# Tuning a helical minibinder against a cupin domain-containing protein

The starting design is an 85-residue minibinder that rests two helices against its target, a cupin domain-containing protein.

Target sequence: MAQEYIKFNDTIIHQPDEFSESFASTSTNDSGRTQDGVAHNTFMFTVENFSFKATHMHPWESAQIMQMIVGQQRFKAHYFSPYYGAWRDDYFYVSQGSISAKTLELGAEDLTDLSFNMICINPL

Starting binder sequence: HPPSEEDEEERRKLLQKAKQILLKFLVVGAKKSEENEEYKEEFKKAFKAALKLGISEEEIKEYVKKKNEEVYELLLKLLKEMAKQ

The two are predicted to dock like this:
């Protein structure tokens, strides 16, 4: 059985320590209409949101991920979706990211931590 | 739903932080490369990653020179060695 890995832009990246699904919802322009029914007055687009966290990466590993997630407005991800119960491909954009270095003193571990939310462009 | 202006600004800030981390590592890595051959390989990887992130070789040289002129000379030596490969 082949091992599945998370890929960005068809490239295997440093696998995250945390890859947690949540859901982001937004309203259509019709959300401000009168209250006569939930489906008609409060229609919501729901998209998958993933919290991506990777730690203890070499600076060039985190740079590779950064190049993929900030080089364009969107990127392709190959990922496991708990909602679909399967590995799939879709397009995402980045929100609320941070990167830090554990230490920058030579002789210590020069490791970086990267986290960000990746929000699917396409609704469920 | 396309990303907002806020999302684009956040991406730009994230990229700048990543660039700062790589630049700081290049200063420290160049200094340590005289003491430890293992750091030469680490330096080469970080230098290539910085270029891929859009930091020019000239920007790297200016940053290192401003931080420490002795390390700047070590940087020039390392870059000369890399150019011969």
């Amino acid at each position: 059985m082949a091992q599945e890995y998370i890929k960005f832009n068809d490239t295997i990246i440093h696998q995250p320590d945390e890859f947690s699904e949540s859901f982001a919802s937004t309203s259509t322009n019709d959300s401000g209409r009168t209250q006569d029914g939930v489906a008609h007055n409060t229609f919501m687009f729901t998209v998958e949101n993933f919290s991506f966290k990777a730690t203890h990466m070499h600076p060039w590993e985190s740079a590779q991920i950064m190049q993929m997630i900030v080089g364009q407005q969107r990127f392709k991800a190959h990922y496991f979706s708990p909602y679909y119960g399967a590995w799939r491909d879709d397009y995402f954009y980045v929100s609320q990211g941070s990167i830090s270095a554990k230490t920058l003193e030579l002789g210590a571990e020069d490791l970086t931590d990267l986290s960000f939310n990746m929000i699917c462009i396409n609704p469920l | 739903h396309p990303p907002s202006e806020e999302d684009e600004e956040e991406r730009r800030k994230l990229l700048q932080k990543a660039k700062q981390i790589l630049l700081k590592f290049l200063v420290v890595g160049a200094k340590k490369s005289e003491e430890n051959e293992e750091y030469k390989e680490e330096f080469k990887k970080a230098f290539k990653a910085a270029l891929k992130l859009g930091i020019s070789e000239e920007e790297i040289k200016e940053y290192v020179k401003k931080k420490n002129e002795e390390v700047y000379e070590l940087l020039l030596k390392l870059l000369k060695e890399m150019a011969k490969q």

The binder's first helix lies between a target helix and a target strand, with Leu14, Ala18 and Ile21 covering a patch around the target's Met66 and Ile99. Its second helix passes the target's Trp60 and Gln67, while its N-terminal His1 makes a backbone hydrogen bond to the target's Ile121.

All structures and binding effects here are computed by a prediction model, not measured. Each mutant is compared with the template, meaning the best design so far.

## Leu14 to phenylalanine

The binder's Leu14 sits against the target's Met66, Gly97, Ser98 and Ile99. What happens with phenylalanine in place of Leu14?

Prediction: The modelled interface rates about the same, and the template stays. The ring also reaches target residues such as Ile69, Val70, Leu114 and Phe116, but the binder's Glu10 loses a hydrogen bond. There seems to be room for more bulk, with no net reward.

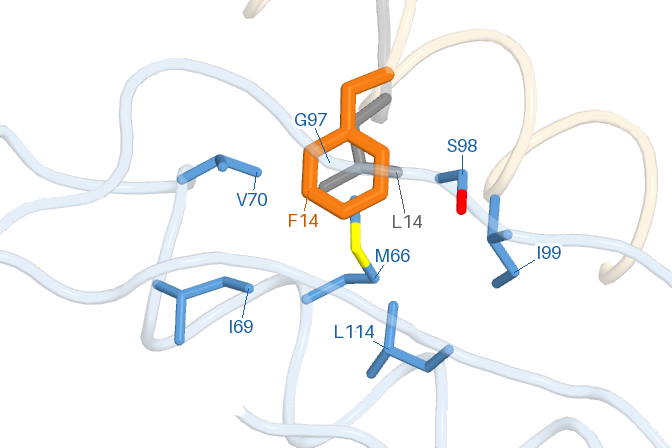
Phenylalanine in place of Leu14 near the target's Met66 and Ile99, with the old side chain gray, the new one orange and target residues blue. Here and below, any dashes link polar atoms that lie close in one sampled model; the text goes by what most predictions agree on, which may be fewer bonds.

## Asp7 to serine

Early in the first helix, the binder's Asp7 leans on the target's Tyr93. How does serine in place of Asp7 fare?

Prediction: Computed binding hardly moves, so aspartate remains. Serine gives up Tyr93 and hydrogen-bonds to the backbone of the target's Val94, apparently an even trade.

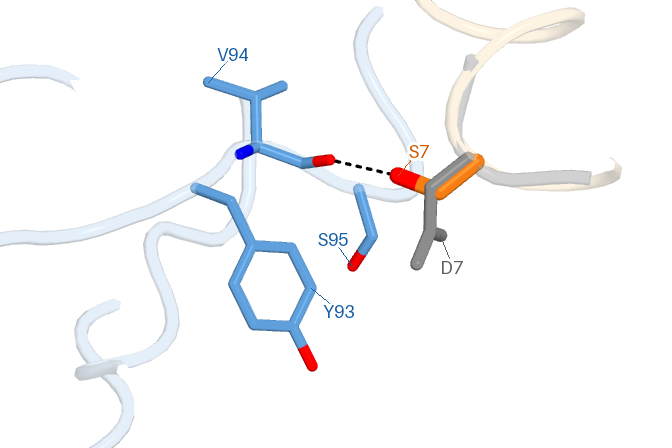
Serine in place of Asp7, with the target's Tyr93, Val94 and Ser95.

## Leu22 to methionine

The binder's Leu22 touches Pro59 and Ala63 on the target helix. What does methionine in place of Leu22 do?

Prediction: The calculation has no real preference, and leucine stays. Methionine meets the same partners, suggesting that either hydrophobic side chain can cover this spot.

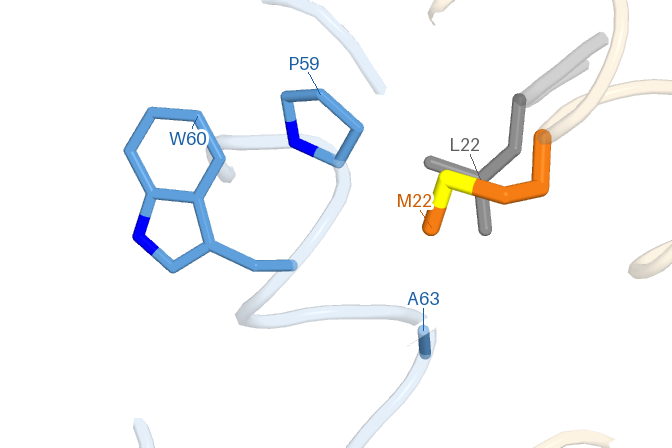
Methionine in place of Leu22, with the target's Pro59, Trp60 and Ala63.

## Phe25 to lysine

Farther along the first helix, the binder's Phe25 contacts the target's Pro59 and Asp110. How does lysine in place of Phe25 compare?

Prediction: The modelled interface deteriorates sharply, and the mutant is dropped. The model can no longer place the binder with confidence. Lysine could in principle pair with Asp110, but the ring's broad nonpolar face against Pro59 probably matters more.

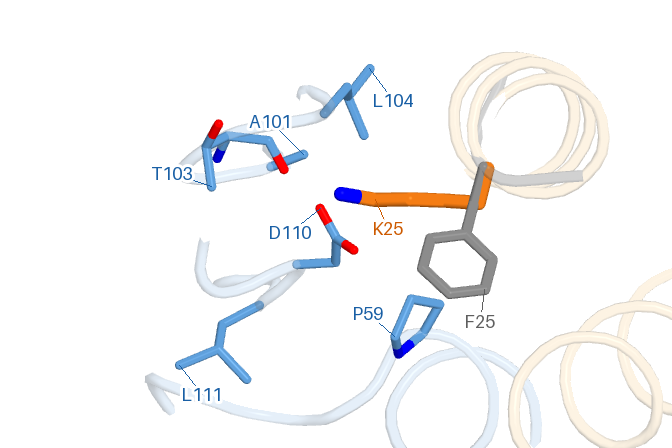
Lysine in place of Phe25, laid onto the template's pose, near the target's Pro59, Leu104 and Asp110.

## Leu53 to glutamine

From the second helix, the binder's Leu53 nestles against the target's Ala63, Met66 and Gln67. What follows from glutamine in place of Leu53?

Prediction: Predicted binding is weaker, so leucine is retained. No reliable binding arrangement emerges. A polar amide is plausibly a poor cover for this largely nonpolar surface.

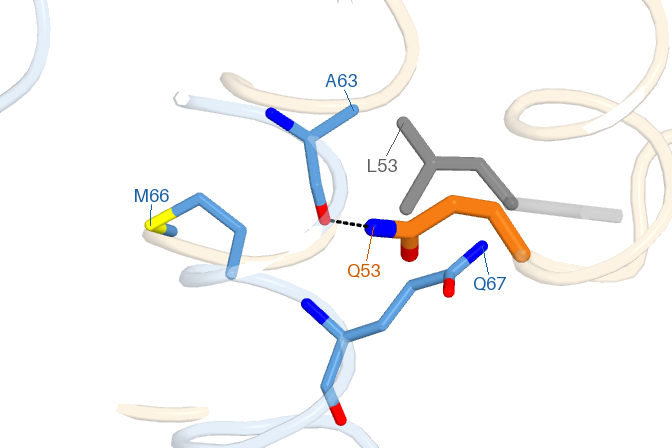
Glutamine in place of Leu53, with the target's Ala63, Met66 and Gln67.

## Lys17 to asparagine

The binder's Lys17 lies along the target's Ile99. What is the effect of asparagine in place of Lys17?

Prediction: The two are about level by the score, and the template is unchanged. The shorter asparagine only grazes Ile99, so the lysine's contact seems to contribute little.

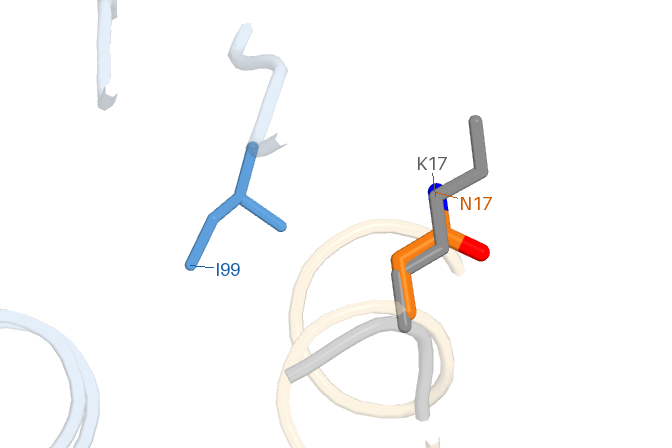
Asparagine in place of Lys17, beside the target's Ile99.

## Leu74 to lysine

Leu74, in the binder's fourth helix, has no consistent contact with the target. What comes of lysine in place of Leu74?

Prediction: The modelled interface improves, and this mutant becomes the template. Lys74 also stays clear of the target, but the binder's Glu42 now hydrogen-bonds to the target's His58 and Trp60. The effect may be indirect, and the contacts do not show how it travels.

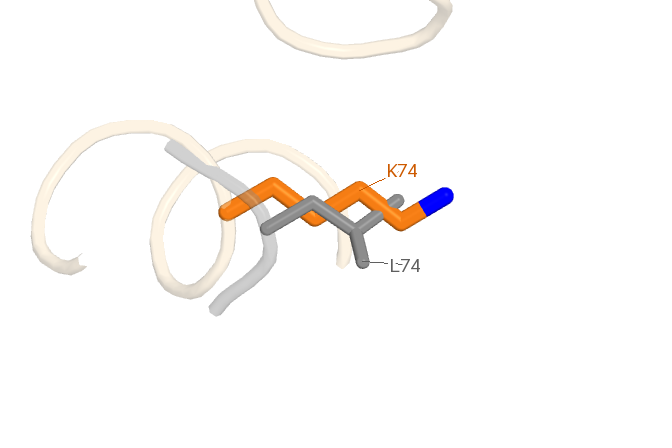
Lysine in place of Leu74, with no target residue close enough to draw.

## Glu42 to leucine

Besides those hydrogen bonds, the binder's Glu42 rests against the target's His58 and Leu106. How does the model respond to leucine in place of Glu42?

Prediction: The mutant is predicted to bind far more weakly and is set aside. Leucine touches only Trp60, and its side chain cannot form hydrogen bonds. This position appears to need a polar partner for the target.

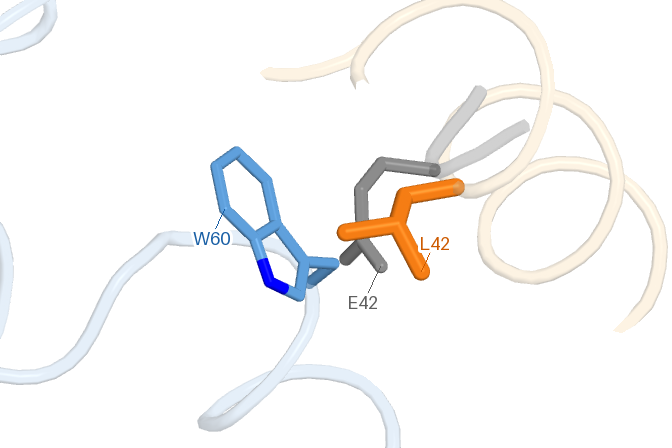
Leucine in place of Glu42 beside the target's Trp60, with the old binder laid onto the new pose.

## Leu53 to methionine

The binder's Leu53 still covers the target's Ala63, Met66 and Gln67. What about methionine in place of Leu53?

Prediction: This mutation is disfavored by the calculation, and leucine stays. Methionine keeps Ala63 and Gln67 but misses Met66. Since glutamine is also unbranched and also falls short, leucine's shape may count as well as its hydrophobicity.

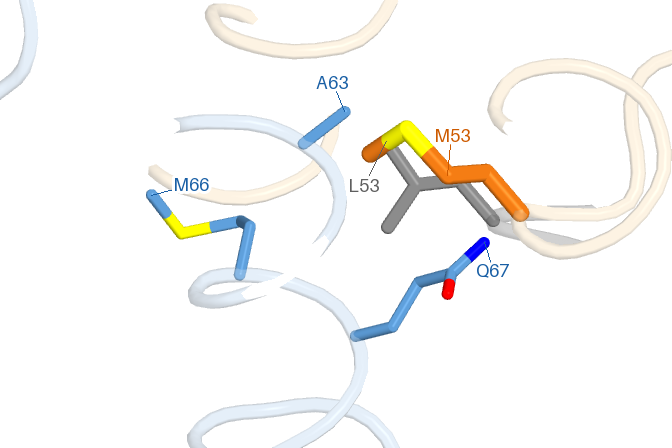
Methionine in place of Leu53, with the target's Ala63, Met66 and Gln67.

## Tyr39 to leucine

In the template, the binder's Tyr39 lies against the target's Leu106 and hydrogen-bonds to its backbone. What does leucine in place of Tyr39 bring?

Prediction: The mutant is inferior by the score and is not kept. Leucine makes no lasting target contact, and the binder's Glu42 loses its bond to the target's Trp60. Tyrosine's reach and hydroxyl probably help secure this target loop.

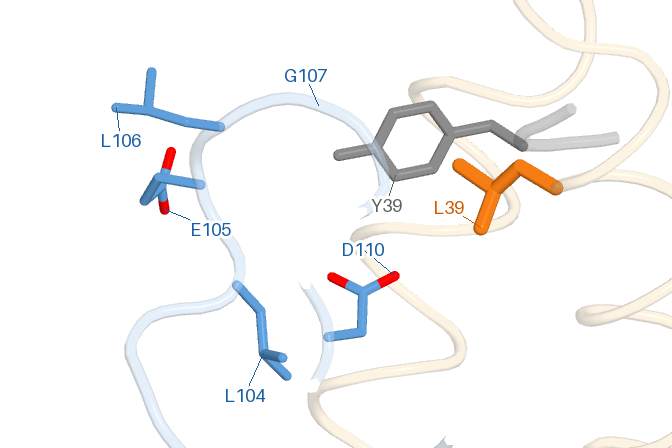
Leucine in place of Tyr39, with the target loop around Leu106.

## Lys32 to alanine

Late in the first helix, the binder's Lys32 just brushes the target's Glu105. What happens with alanine in place of Lys32?

Prediction: The modelled interface deteriorates, so lysine remains. Alanine touches the target's Leu106, but the binder's Glu42 loses its hydrogen bonds to the target's His58 and Trp60. That disturbance, or a lost attraction to Glu105, could explain the cost.

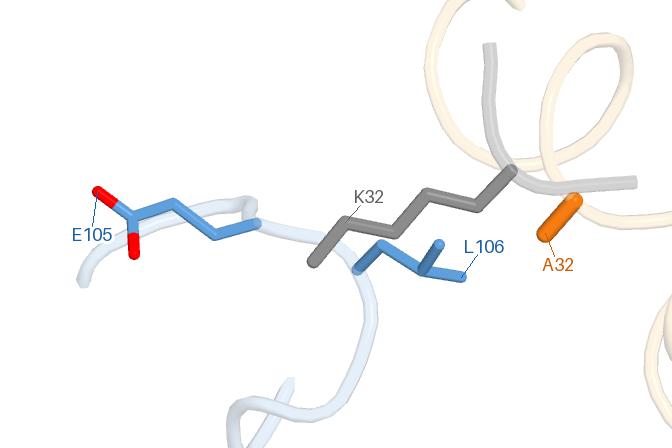
Alanine in place of Lys32, with the target's Glu105 and Leu106.

## Glu10 to asparagine

The binder's Glu10 contacts the target's Gln96 and hydrogen-bonds to its backbone. How does asparagine in place of Glu10 fare?

Prediction: Predicted binding is stronger, and Asn10 joins Lys74 in the template. Yet asparagine scarcely reaches Gln96, so the contacts do not explain the gain. A shorter side chain may simply sit more easily beside this strand.

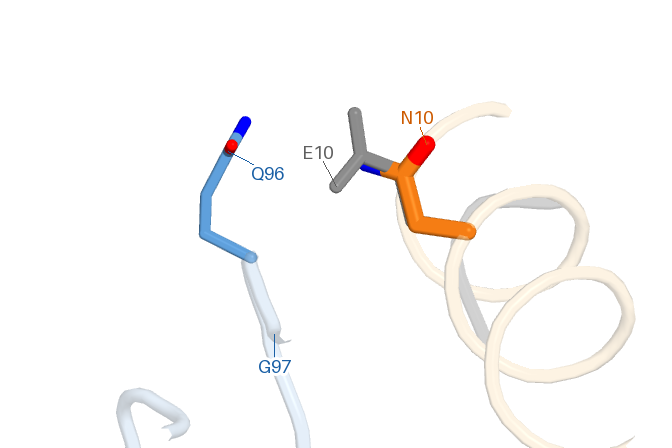
Asparagine in place of Glu10, with the target's Gln96 and Gly97.

## Leu14 to valine

The binder's Leu14 remains on the target's Met66, Gly97, Ser98 and Ile99. What is the effect of valine in place of Leu14?

Prediction: Predicted binding is much weaker, and leucine is retained. Valine has the same neighbors, though the binder's Ala18 loses touch with the target's Ile99. With phenylalanine tolerated here, valine probably underfills the site, and its beta branching is also less suited to a helix.

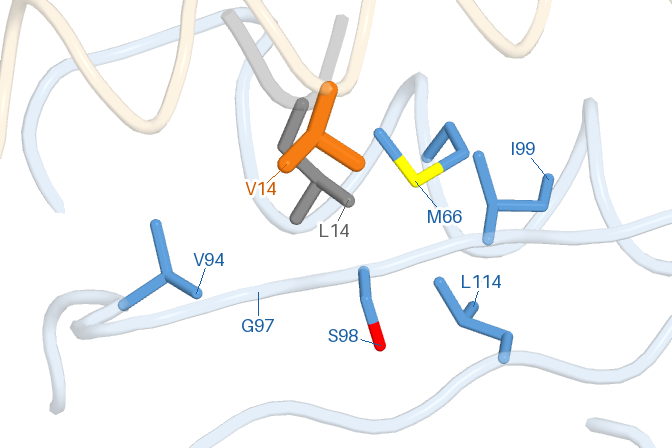
Valine in place of Leu14, near the target's Met66, Ile99 and Leu114.

## Asn10 to glutamine

The binder's Asn10 makes only glancing contact with the target's Gln96. What does glutamine in place of Asn10 do?

Prediction: The mutant is predicted to bind more weakly, so asparagine stays. Glutamine restores the packing and backbone hydrogen bond that glutamate had with Gln96. Both longer residues trail asparagine, which points to length more than charge.

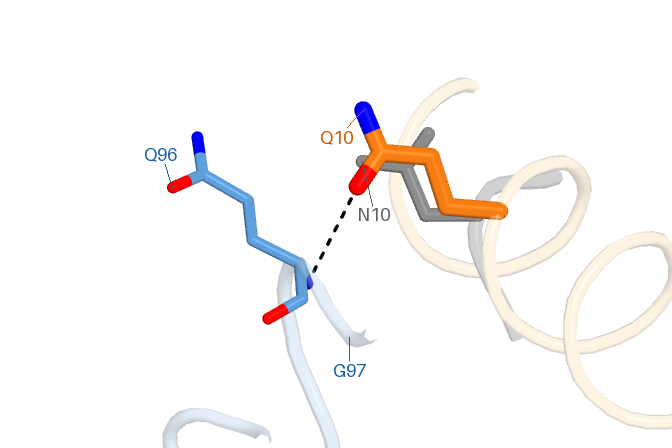
Glutamine in place of Asn10, with the target's Gln96 and Gly97.

## Lys52 to alanine

On the second helix, the binder's Lys52 lies against the target's Gln67. How does alanine in place of Lys52 compare?

Prediction: The calculation strongly disfavors it, and the template stands. Alanine hardly reaches Gln67. Elsewhere, the binder's Phe25 loses the target's Leu104, and its Glu42 loses the target's His58. The long lysine may help seat the binder as a whole.

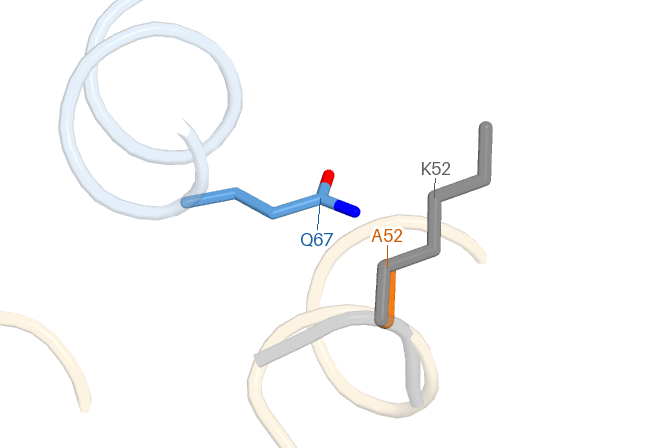
Alanine in place of Lys52, beside the target's Gln67.

## Ala46 to asparagine

Midway along the second helix, the binder's Ala46 only skims the target's Trp60. What follows from asparagine in place of Ala46?

Prediction: This mutant is superior by the score and becomes the template. Asn46 meets the target's Pro59 and hydrogen-bonds to the backbone of Trp60, while the binder's Phe25 picks up the target's Ala101 and Thr112. The amide likely fills a gap and satisfies an exposed backbone group.

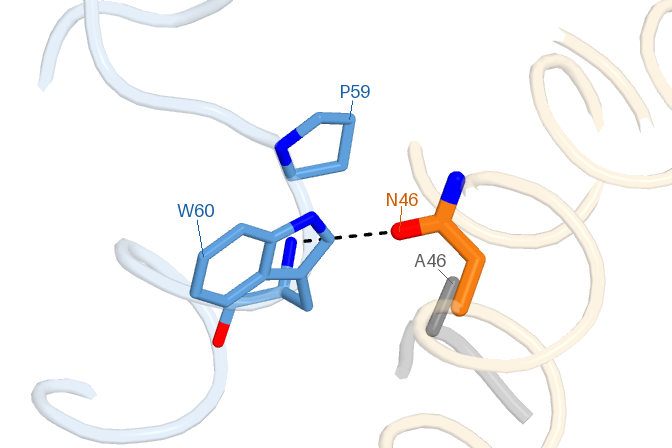
Asparagine in place of Ala46, with the target's Pro59 and Trp60.

## Glu42 to lysine

The binder's Glu42 hydrogen-bonds to the target's His58 and Trp60. What happens to the interface with lysine in place of Glu42?

Prediction: Predicted binding is essentially unchanged, and glutamate stays. Lysine gives up those bonds but lies against Trp60 and forms a salt bridge with the target's Asp110. Either charge seems able to find a polar partner here, which leucine cannot.

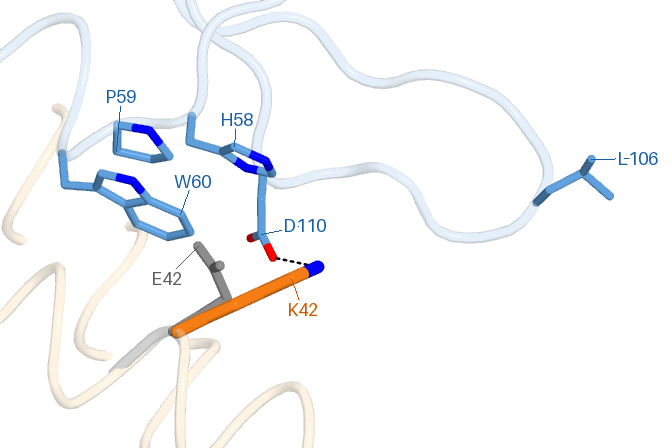
Lysine in place of Glu42, with the target's His58, Trp60 and Asp110.

## Lys24 to phenylalanine

In the first helix, the binder's Lys24 touches the target's Leu104. What comes of phenylalanine in place of Lys24?

Prediction: The modelled interface holds about steady, so lysine is kept. The ring contacts the target's Thr103 instead, apparently exchanging one modest loop contact for another.

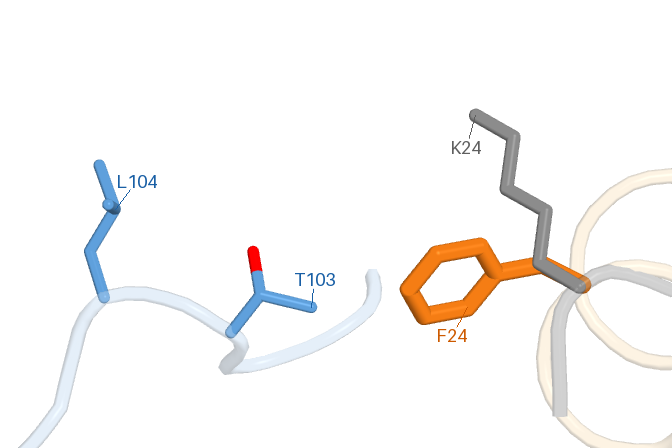
Phenylalanine in place of Lys24, with the target's Thr103 and Leu104.

## The final design and what the target wants

The best design carries lysine in place of Leu74, asparagine in place of Glu10 and asparagine in place of Ala46. It is far superior to the start by the score, and its interface is predicted with confidence.

Final binder sequence: HPPSEEDEENRRKLLQKAKQILLKFLVVGAKKSEENEEYKEEFKKNFKAALKLGISEEEIKEYVKKKNEEVYEKLLKLLKEMAKQ

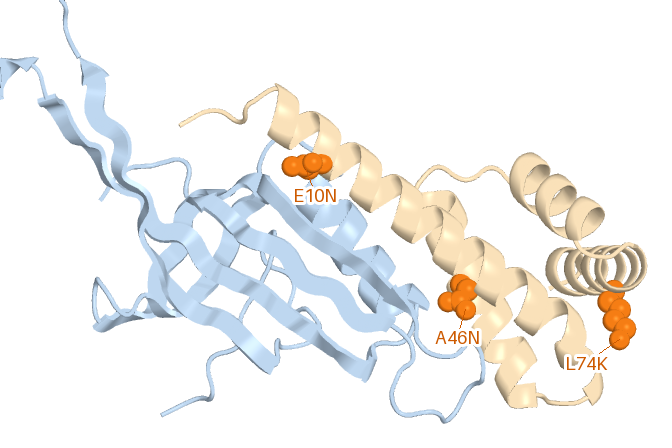
The whole final complex, with the target pale blue, the binder pale orange and the side chains that differ from the start as orange spheres.

The predictions favor substantial hydrophobic side chains at three binder positions: leucine or phenylalanine at 14 against the target's Met66 and Ile99, phenylalanine at 25 against its Pro59, and leucine at 53 against its Ala63 and Met66. They disfavor valine at 14, lysine at 25, and glutamine or methionine at 53.

Around that core, the calculation favors well-placed polar groups on the binder. Asn46 bonds to the backbone of the target's Trp60, and Tyr39 reaches the target's Leu106. Position 42 accepts glutamate or lysine, but leucine is disfavored both there and at 39. The binder's Lys32 and Lys52 do better in the model than alanine, despite their sparse contacts.

Finally, the predictions favor the short asparagine at binder position 10 and lysine at 74, away from the target, while positions 7, 17, 22 and 24 tolerate the alternatives tried.